# Mutating a minibinder against ADP-ribose pyrophosphatase

The target is an ADP-ribose pyrophosphatase from the Terrabacteria group: MNIEKIITSKNIYDGRIVKLDINEVELPNGQIAKREVVSHKPGVSIVAIDDKNNFIFVKQFRSGIGDELIEIPAGLVENGENPKSAARRELQEEIGYDCSNLELLCSFYPSPGFCNEVTYIYLATNLIKSSLPKDEDEFIELIRIPMAEIKSLYNKEYTVDGKTILGITLALNRLSK

The starting design is a 64-residue minibinder: NDDEAEAFREFYQAFLIYIVEAFREGKISREEKYQYMSRAMDLYDQGDVEALRALAEEFEALVN

Folding the sequences together gives this model.
């Protein structure tokens, strides 16, 4: 097993969303290297399908890319929650629904080369109107796209959200069986 | 028992809102908000009406 042994670790930033450390590591060949390592809370995201077979998305500005992006509803797993509870809370906060069926589709690492975030993708069906207040600094537009028209999000001419493509693809495969 | 299921769901939804409002009023921490909401969701999923009512009583005592 090829391990990078941490020799020293220096915290550079400890913020609300991310913690950045610079690690000096010993490589398997004995050389010393620096690694930029980010710690991030787990994430949840939800493929929500309404009773008319629409996928429900959110459109919001993403500071990381400096632009708006269409995504499945998503948020952080906060202290005191498990991923399933976080998914139901985010669904109610962002799109105003709870659900009677919530199934885990997968978990994955978005950027394992430098970040330890794990993200869980759920499929939510049998939606039930139930709203929770969202943060005052969150501005979200809801977009419903019929399942039959979902190809418009997979146009190779555009850069799109990775968890959204993954989630929609997994949901369509799960529902075809 | 559709009436009982609907009443249970309505109670559950109202309790979630009550927790969020207690947080907004500064009566509980953000972590307490998430903990109580998660506990409420688990009990609701189990169909445990009496446990959820007991949790609501516990929460009422905490914030009053």
């Amino acid at each position: 097993m090829n391990i990078e042994k941490i020799i020293t670790s220096k915290n550079i930033y400890d913020g609300r969303i991310v913690k950045l450390d610079i690690n000096e590591v010993e490589l398997p060949n004995g050389q010393i290297a620096k690694r930029e390592v980010v710690s991030h809370k787990p994430g949840v995201s939800i493929v929500a399908i309404d009773d008319k077979n629409n996928f429900i998305f959110v459109k919001q500005f993403r500071s990381g890319i400096g632009d708006e992006l269409i995504e499945i509803p998503a948020g952080l797993v906060e202290n005191g929650e498990n991923p399933k509870s976080a998914a139901r809370r985010e669904l109610q906060e962002e799109i105003g629904y709870d659900c009677s069926n919530l199934e885990l589709l997968c978990s994955f690492y978005p950027s394992p080369g430098f970040c330890n975030e794990v993200t869980y993708i759920y499929l939510a069906t049998n939606l039930i109107k139930s709203s929770l207040p969202k943060d005052e600094d969150e501005f979200i537009e809801l977009i419903r796209i019929p399942m039959a028209e979902i190809k418009s999000l997979y146009n190779k001419e555009y850069t799109v959200d990775g968890k959204t493509i993954l989630g929609i693809t997994l949901a369509l495969n799960r529902l075809s069986k | 028992n559709d009436d009982e299921a609907e009443a249970f769901r309505e109670f559950y939804q109202a309790f979630l809102i009550y927790i969020v409002e207690a947080f907004r009023e500064g009566k509980i921490s953000r972590e307490e908000k998430y903990q109580y909401m998660s506990r409420a969701m688990d009990l609701y999923d189990q169909g445990d009406v009496e446990a959820l009512r007991a949790l609501a009583e516990e929460f009422e005592a905490l914030v009053n």

The site centers on a target helix carrying S85, R88, R89 and Q92. Around it lie a loop from E78 to N82, the strand residues D98 and I128, and a second loop from S130 to P133. The binder meets this surface with its first two helices.

All structures and binding effects here are computer predictions, not laboratory measurements. Each design is made from, and compared with, the best one so far, called the current lead. Mutations always refer to the binder.

## Y34E

Binder Y34, on helix 2, rests against the target's E78, E81 and R89. With glutamate in its place, predicted binding is sharply reduced, and the mutation is dropped.

The binder no longer has a reliable modelled position, so new contacts cannot be read. The likely trouble is that a broad ring gives way to a negative charge near two target glutamates.

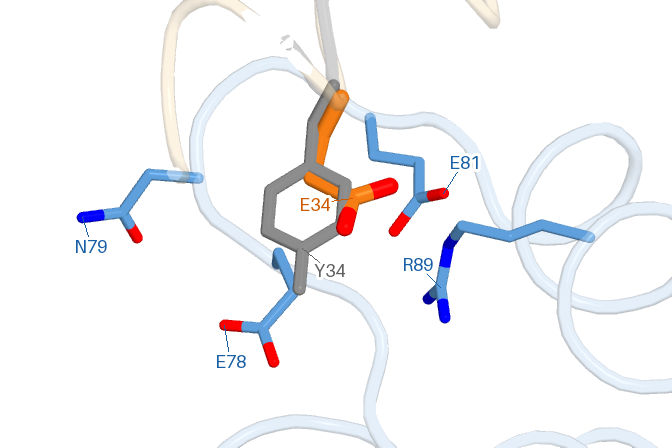
Y34E with target E78, N79, E81 and R89; in close-ups, the old side chain is gray, the new one orange and the target's residues blue. Throughout, dashed lines are the polar contacts of just the one model drawn; the discussion ignores those that don't recur across predictions.

## E31Q and M41K

Both positions are on helix 2, where E31 touches the target's N79 and M41 lies across its S85, R88 and R89. Predicted binding is greatly reduced for the pair, so the starting design remains the current lead.

The placement of the binder is again uncertain. A lysine beside two target arginines could be repelled, but the mutations come together and neither can be blamed alone.

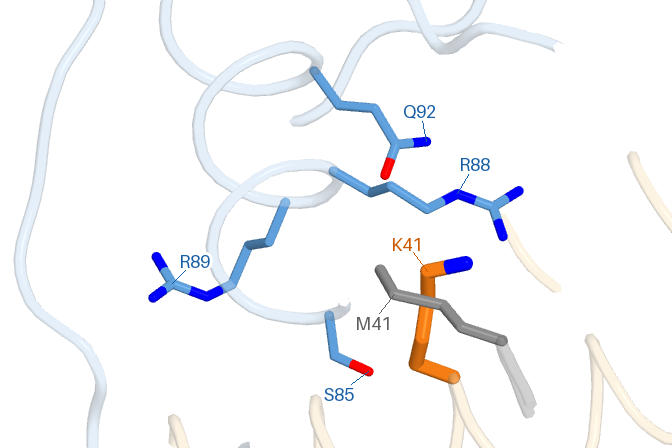
M41K with target S85, R88, R89 and Q92.

## E31K

This design reverses the charge of binder E31, the neighbor of target N79. The swap leaves predicted binding reduced and is not kept.

K31 still touches N79, so the contacts do not explain the loss.

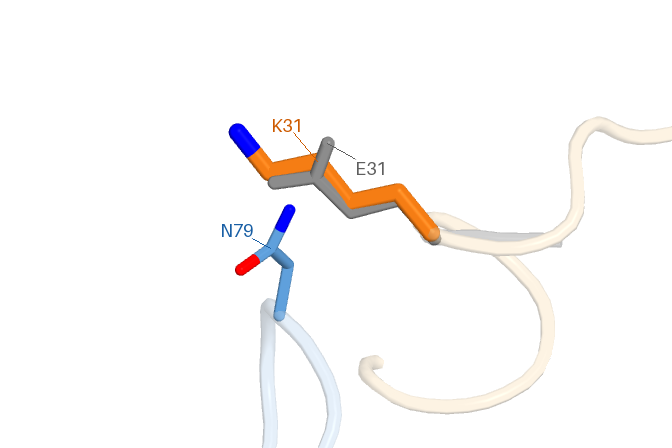
E31K with target N79.

## M41Y

Tyrosine replaces the helix 2 methionine that covers target S85, R88 and R89. Predicted binding is improved, and this design becomes the current lead.

Y41 keeps all three contacts and adds hydrogen bonds to the target's Q92 and the backbone of its R89. Elsewhere, binder Y12 gains a hydrogen bond to target D98, while binder Y34 and S38 reach target G80 and E81, respectively. Tyrosine probably suits the spot because its ring can lie along the arginine side chains while its hydroxyl finds polar partners.

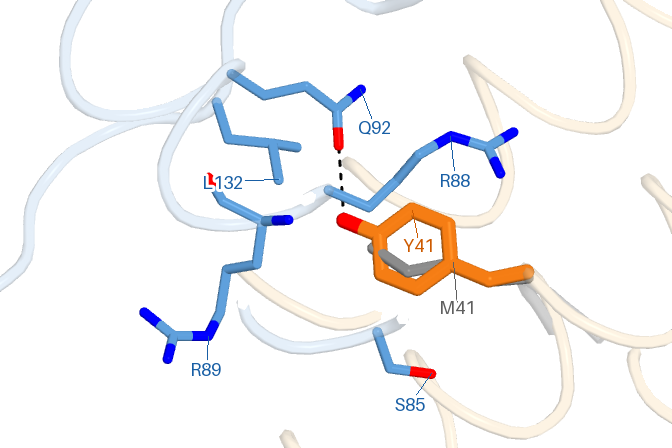
M41Y with target S85, R88, R89, Q92 and L132.

## R9F and R24K

On helix 1, R9 leans on the target's I128, and R24 touches its P133 and hydrogen-bonds to the backbone of its K134. Together the two mutations give improved predicted binding, and both join M41Y in the current lead.

F9 stays against I128, while K24 only grazes P133 and lacks the backbone bond. Binder Y41 also loses its bond to the backbone of target R89. A nonpolar ring is a plausible better match for isoleucine than arginine is, though this design cannot divide the credit.

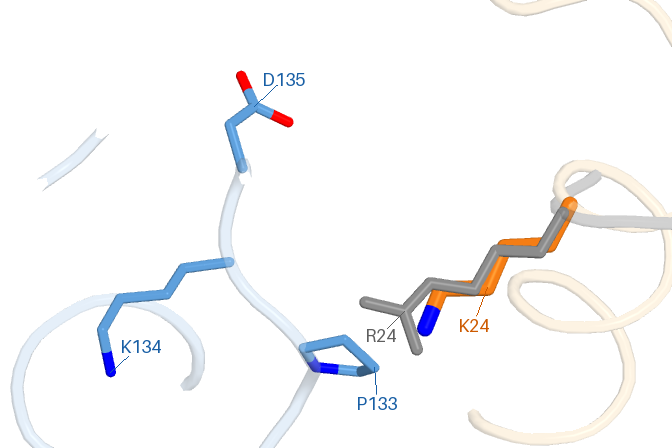
R24K with target P133, K134 and D135.

## Y12K

In the current lead, Y12 on helix 1 hydrogen-bonds to the target's R88 and D98. With lysine here, predicted binding is improved, and the mutation is carried forward.

K12 forms a salt bridge with D98, which seems to outweigh sitting close to the positive R88. Other contacts shift too: binder F9 reaches target D98, binder Q13 hydrogen-bonds to target Q92, and binder D42 to target N82. Binder Y34 and Q35 ease away from target G80.

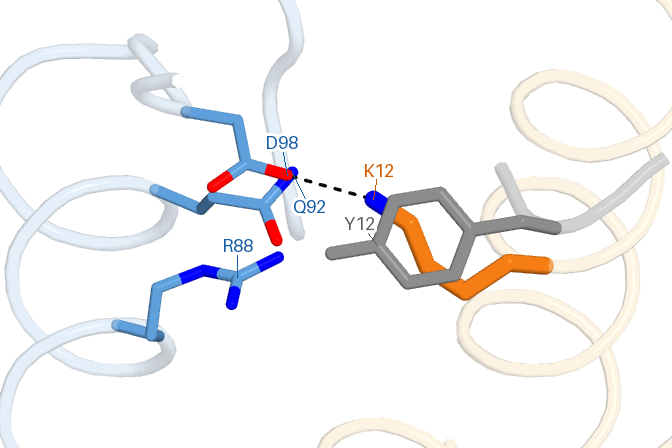
Y12K with target R88, Q92 and D98.

## V20I

V20, on helix 1, sits against the target's P133, and isoleucine lengthens it by one carbon. Predicted binding is essentially unchanged, so the current lead keeps valine.

I20 touches target L132 as well as P133. Either branched, nonpolar side chain appears adequate for this patch.

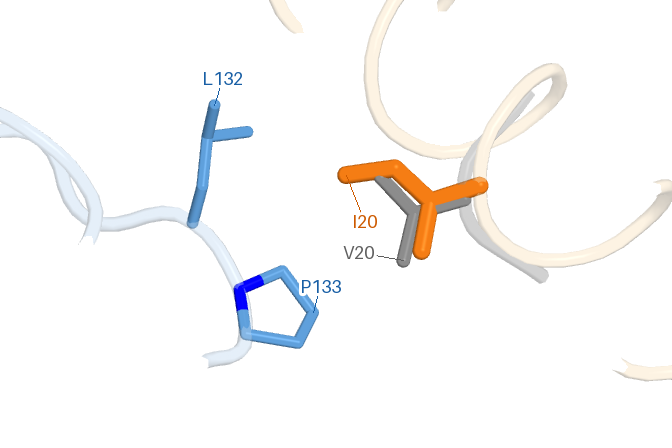
V20I with target L132 and P133.

## Q35N

Q35 on helix 2 now only brushes the target's G80. Shortening it to asparagine leaves predicted binding about the same, and glutamine stays.

N35 settles against G80 and hydrogen-bonds to its backbone, and binder S38 gains a bond to the backbone of target N82. These bonds may simply replace ones made with water, for little net gain.

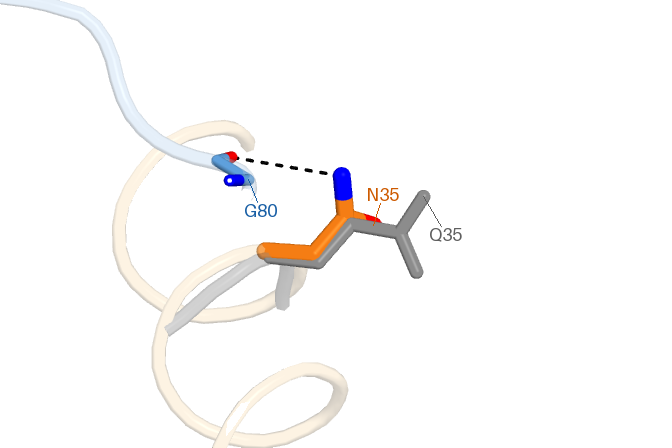
Q35N with target G80.

## D3E

D3, near the start of helix 1, has no lasting contact with the target. Predicted binding is effectively unchanged by glutamate, which is not adopted.

E3 is also clear of the target and has the same charge, so little effect would be expected.

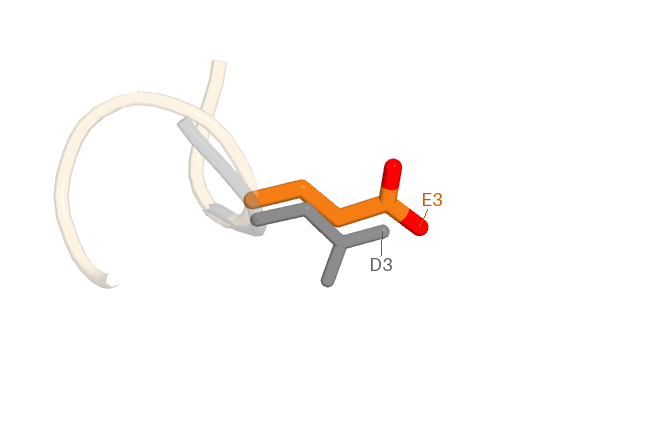
D3E, with no target residue close enough to draw.

## F15L and E25Q

Neither of these helix 1 residues consistently touches the target. With both mutated, predicted binding holds roughly level, and the current lead stands.

L15 and Q25 stay out of the interface too, which probably explains why losing a ring and a charge matters so little.

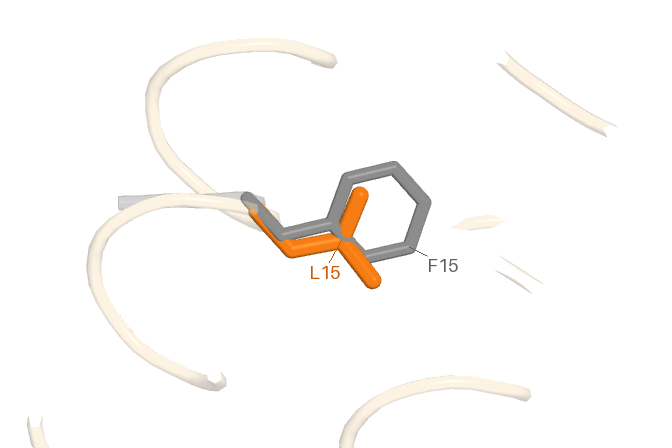
F15L, with no target residue close enough to draw.

## E32Q

E32 on helix 2 has no regular partner on the target. Neutralizing it leaves predicted binding much as it was, and the mutation is set aside.

Q32 finds no partner either, suggesting that this charge contributes little to the interface.

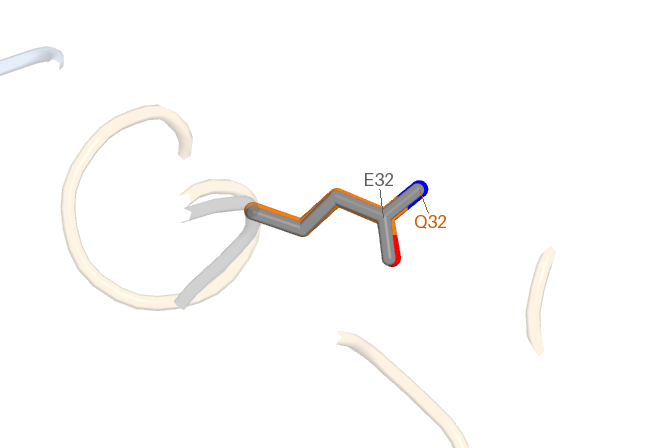
E32Q, with no target residue close enough to draw.

## S38A

S38, on helix 2, touches the target's E81 and hydrogen-bonds to its S85. Alanine removes the hydroxyl. Predicted binding is about unchanged, and serine is retained.

A38 makes only glancing contact with target G80, E81 and S85, and binder D42 loses its bond to target N82. Both lost hydrogen bonds appear dispensable.

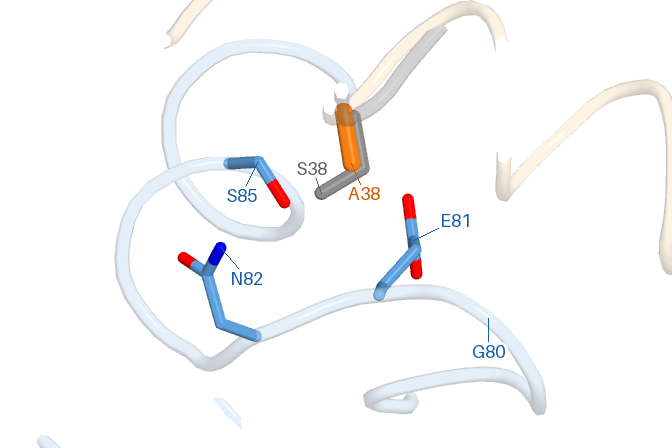
S38A with target G80, E81, N82 and S85.

## F9V

F9 on helix 1 lies against the target's D98 and I128. Valine brings reduced predicted binding, so phenylalanine stays.

V9 makes no sustained target contact, and binder K12 is no longer close to target R88. Arginine and phenylalanine both reach I128, so valine is probably too short: being nonpolar is not enough here.

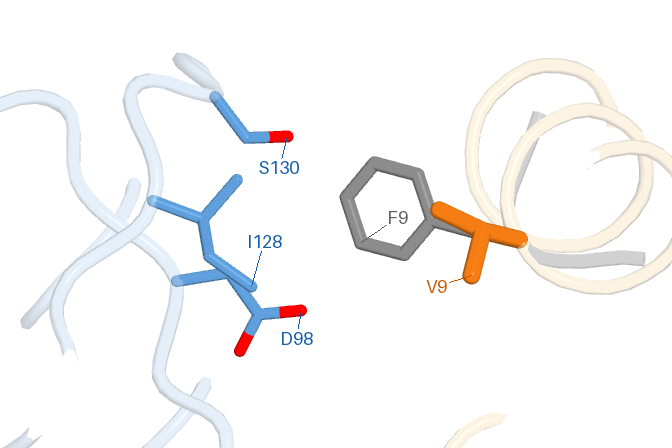
F9V with target D98, I128 and S130.

## K12A

K12, on helix 1, pairs with the target's D98 and sits near its R88. Cut back to alanine, it leaves predicted binding strongly reduced, and the design is discarded.

A12 has no stable contact with the target. Binder F9 also loses target D98, and binder S38 loses target E81. Tyrosine and lysine can both engage D98, so the position appears to need a long side chain with a polar tip.

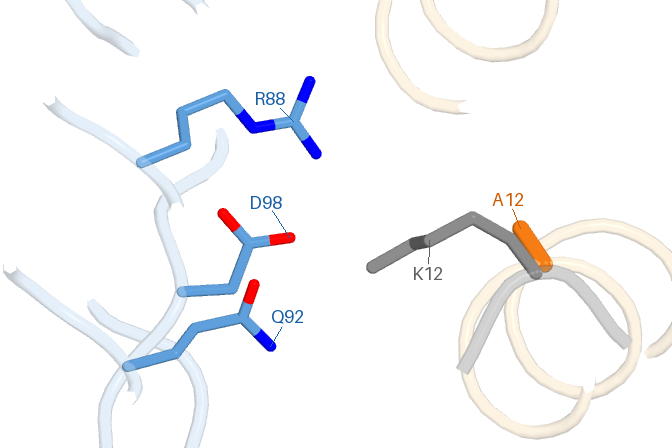
K12A with target R88, Q92 and D98.

## Y41W

Y41 on helix 2 covers the target's S85, R88 and R89 and hydrogen-bonds to its Q92. With tryptophan, predicted binding is reduced by a wide margin, and the current lead is unaltered.

W41 touches S85, R88, Q92 and D98, but gives up R89 and the hydrogen bond. Binder S38 loses target E81 as well. The larger ring probably cannot sit the way tyrosine does.

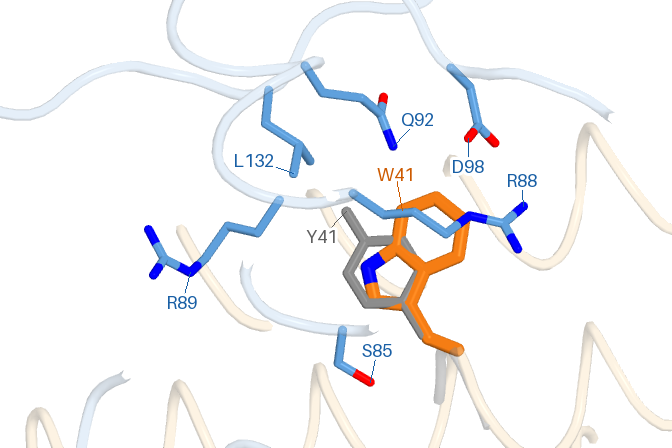
Y41W with target S85, R88, R89, Q92, D98 and L132.

## Y41F

Phenylalanine keeps the ring that Y41 lays over target S85, R88 and R89, without the hydroxyl that bonds to target Q92. Predicted binding is reduced, so tyrosine remains.

F41 preserves the three ring contacts but cannot make the hydrogen bond, and binder Q13 loses a bond to the backbone of target S131. Because only the hydroxyl differs, it likely accounts for part of tyrosine's advantage.

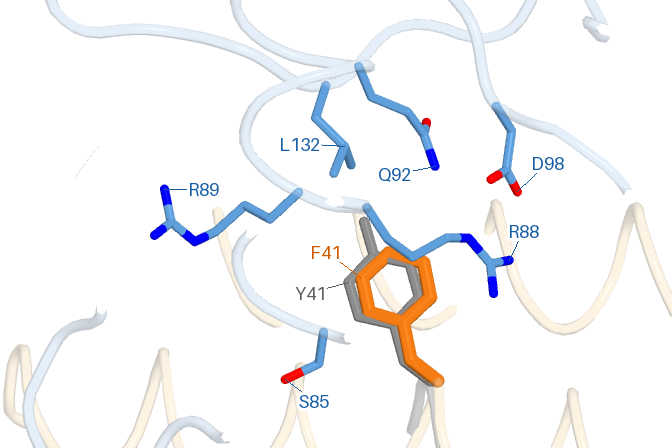
Y41F with target S85, R88, R89, Q92, D98 and L132.

## The final design

The best design overall carries R9F, Y12K, R24K and M41Y: NDDEAEAFFEFKQAFLIYIVEAFKEGKISREEKYQYMSRAYDLYDQGDVEALRALAEEFEALVN

Its predicted binding is greatly improved over the start, and its interface is modelled with confidence.

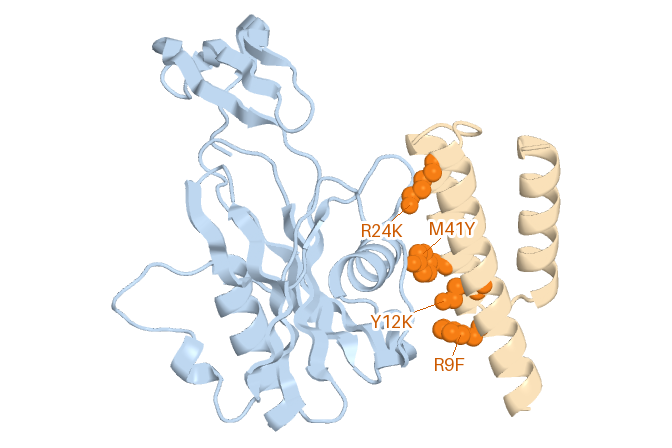
The whole final complex, with the target pale blue, the binder pale orange and side chains that differ from the start as orange spheres.

## What this target wants

On binder helix 2, the predictions favor tyrosine at 41, with its ring across target S85, R88 and R89 and its hydroxyl on Q92. They also favor keeping Y34 against target E78, E81 and R89. On helix 1, they favor lysine at 12 to pair with target D98, and a large side chain such as phenylalanine at 9 to reach target I128.

Binder Q13 bonds to target Q92, S130 and S131, binder M37 touches target R89, and binder D45 forms a salt bridge with target R88, but none was mutated, so their importance is untested. Positions 3, 15, 20, 25, 32, 35 and 38 tolerate the modest swaps tried, with no predicted gain.

The predictions argue against short side chains at 9 and 12, glutamate at 34, lysine at 31, and tryptophan or phenylalanine in place of Y41. Lysine at 41 is also suspect, though it was only tried alongside another mutation.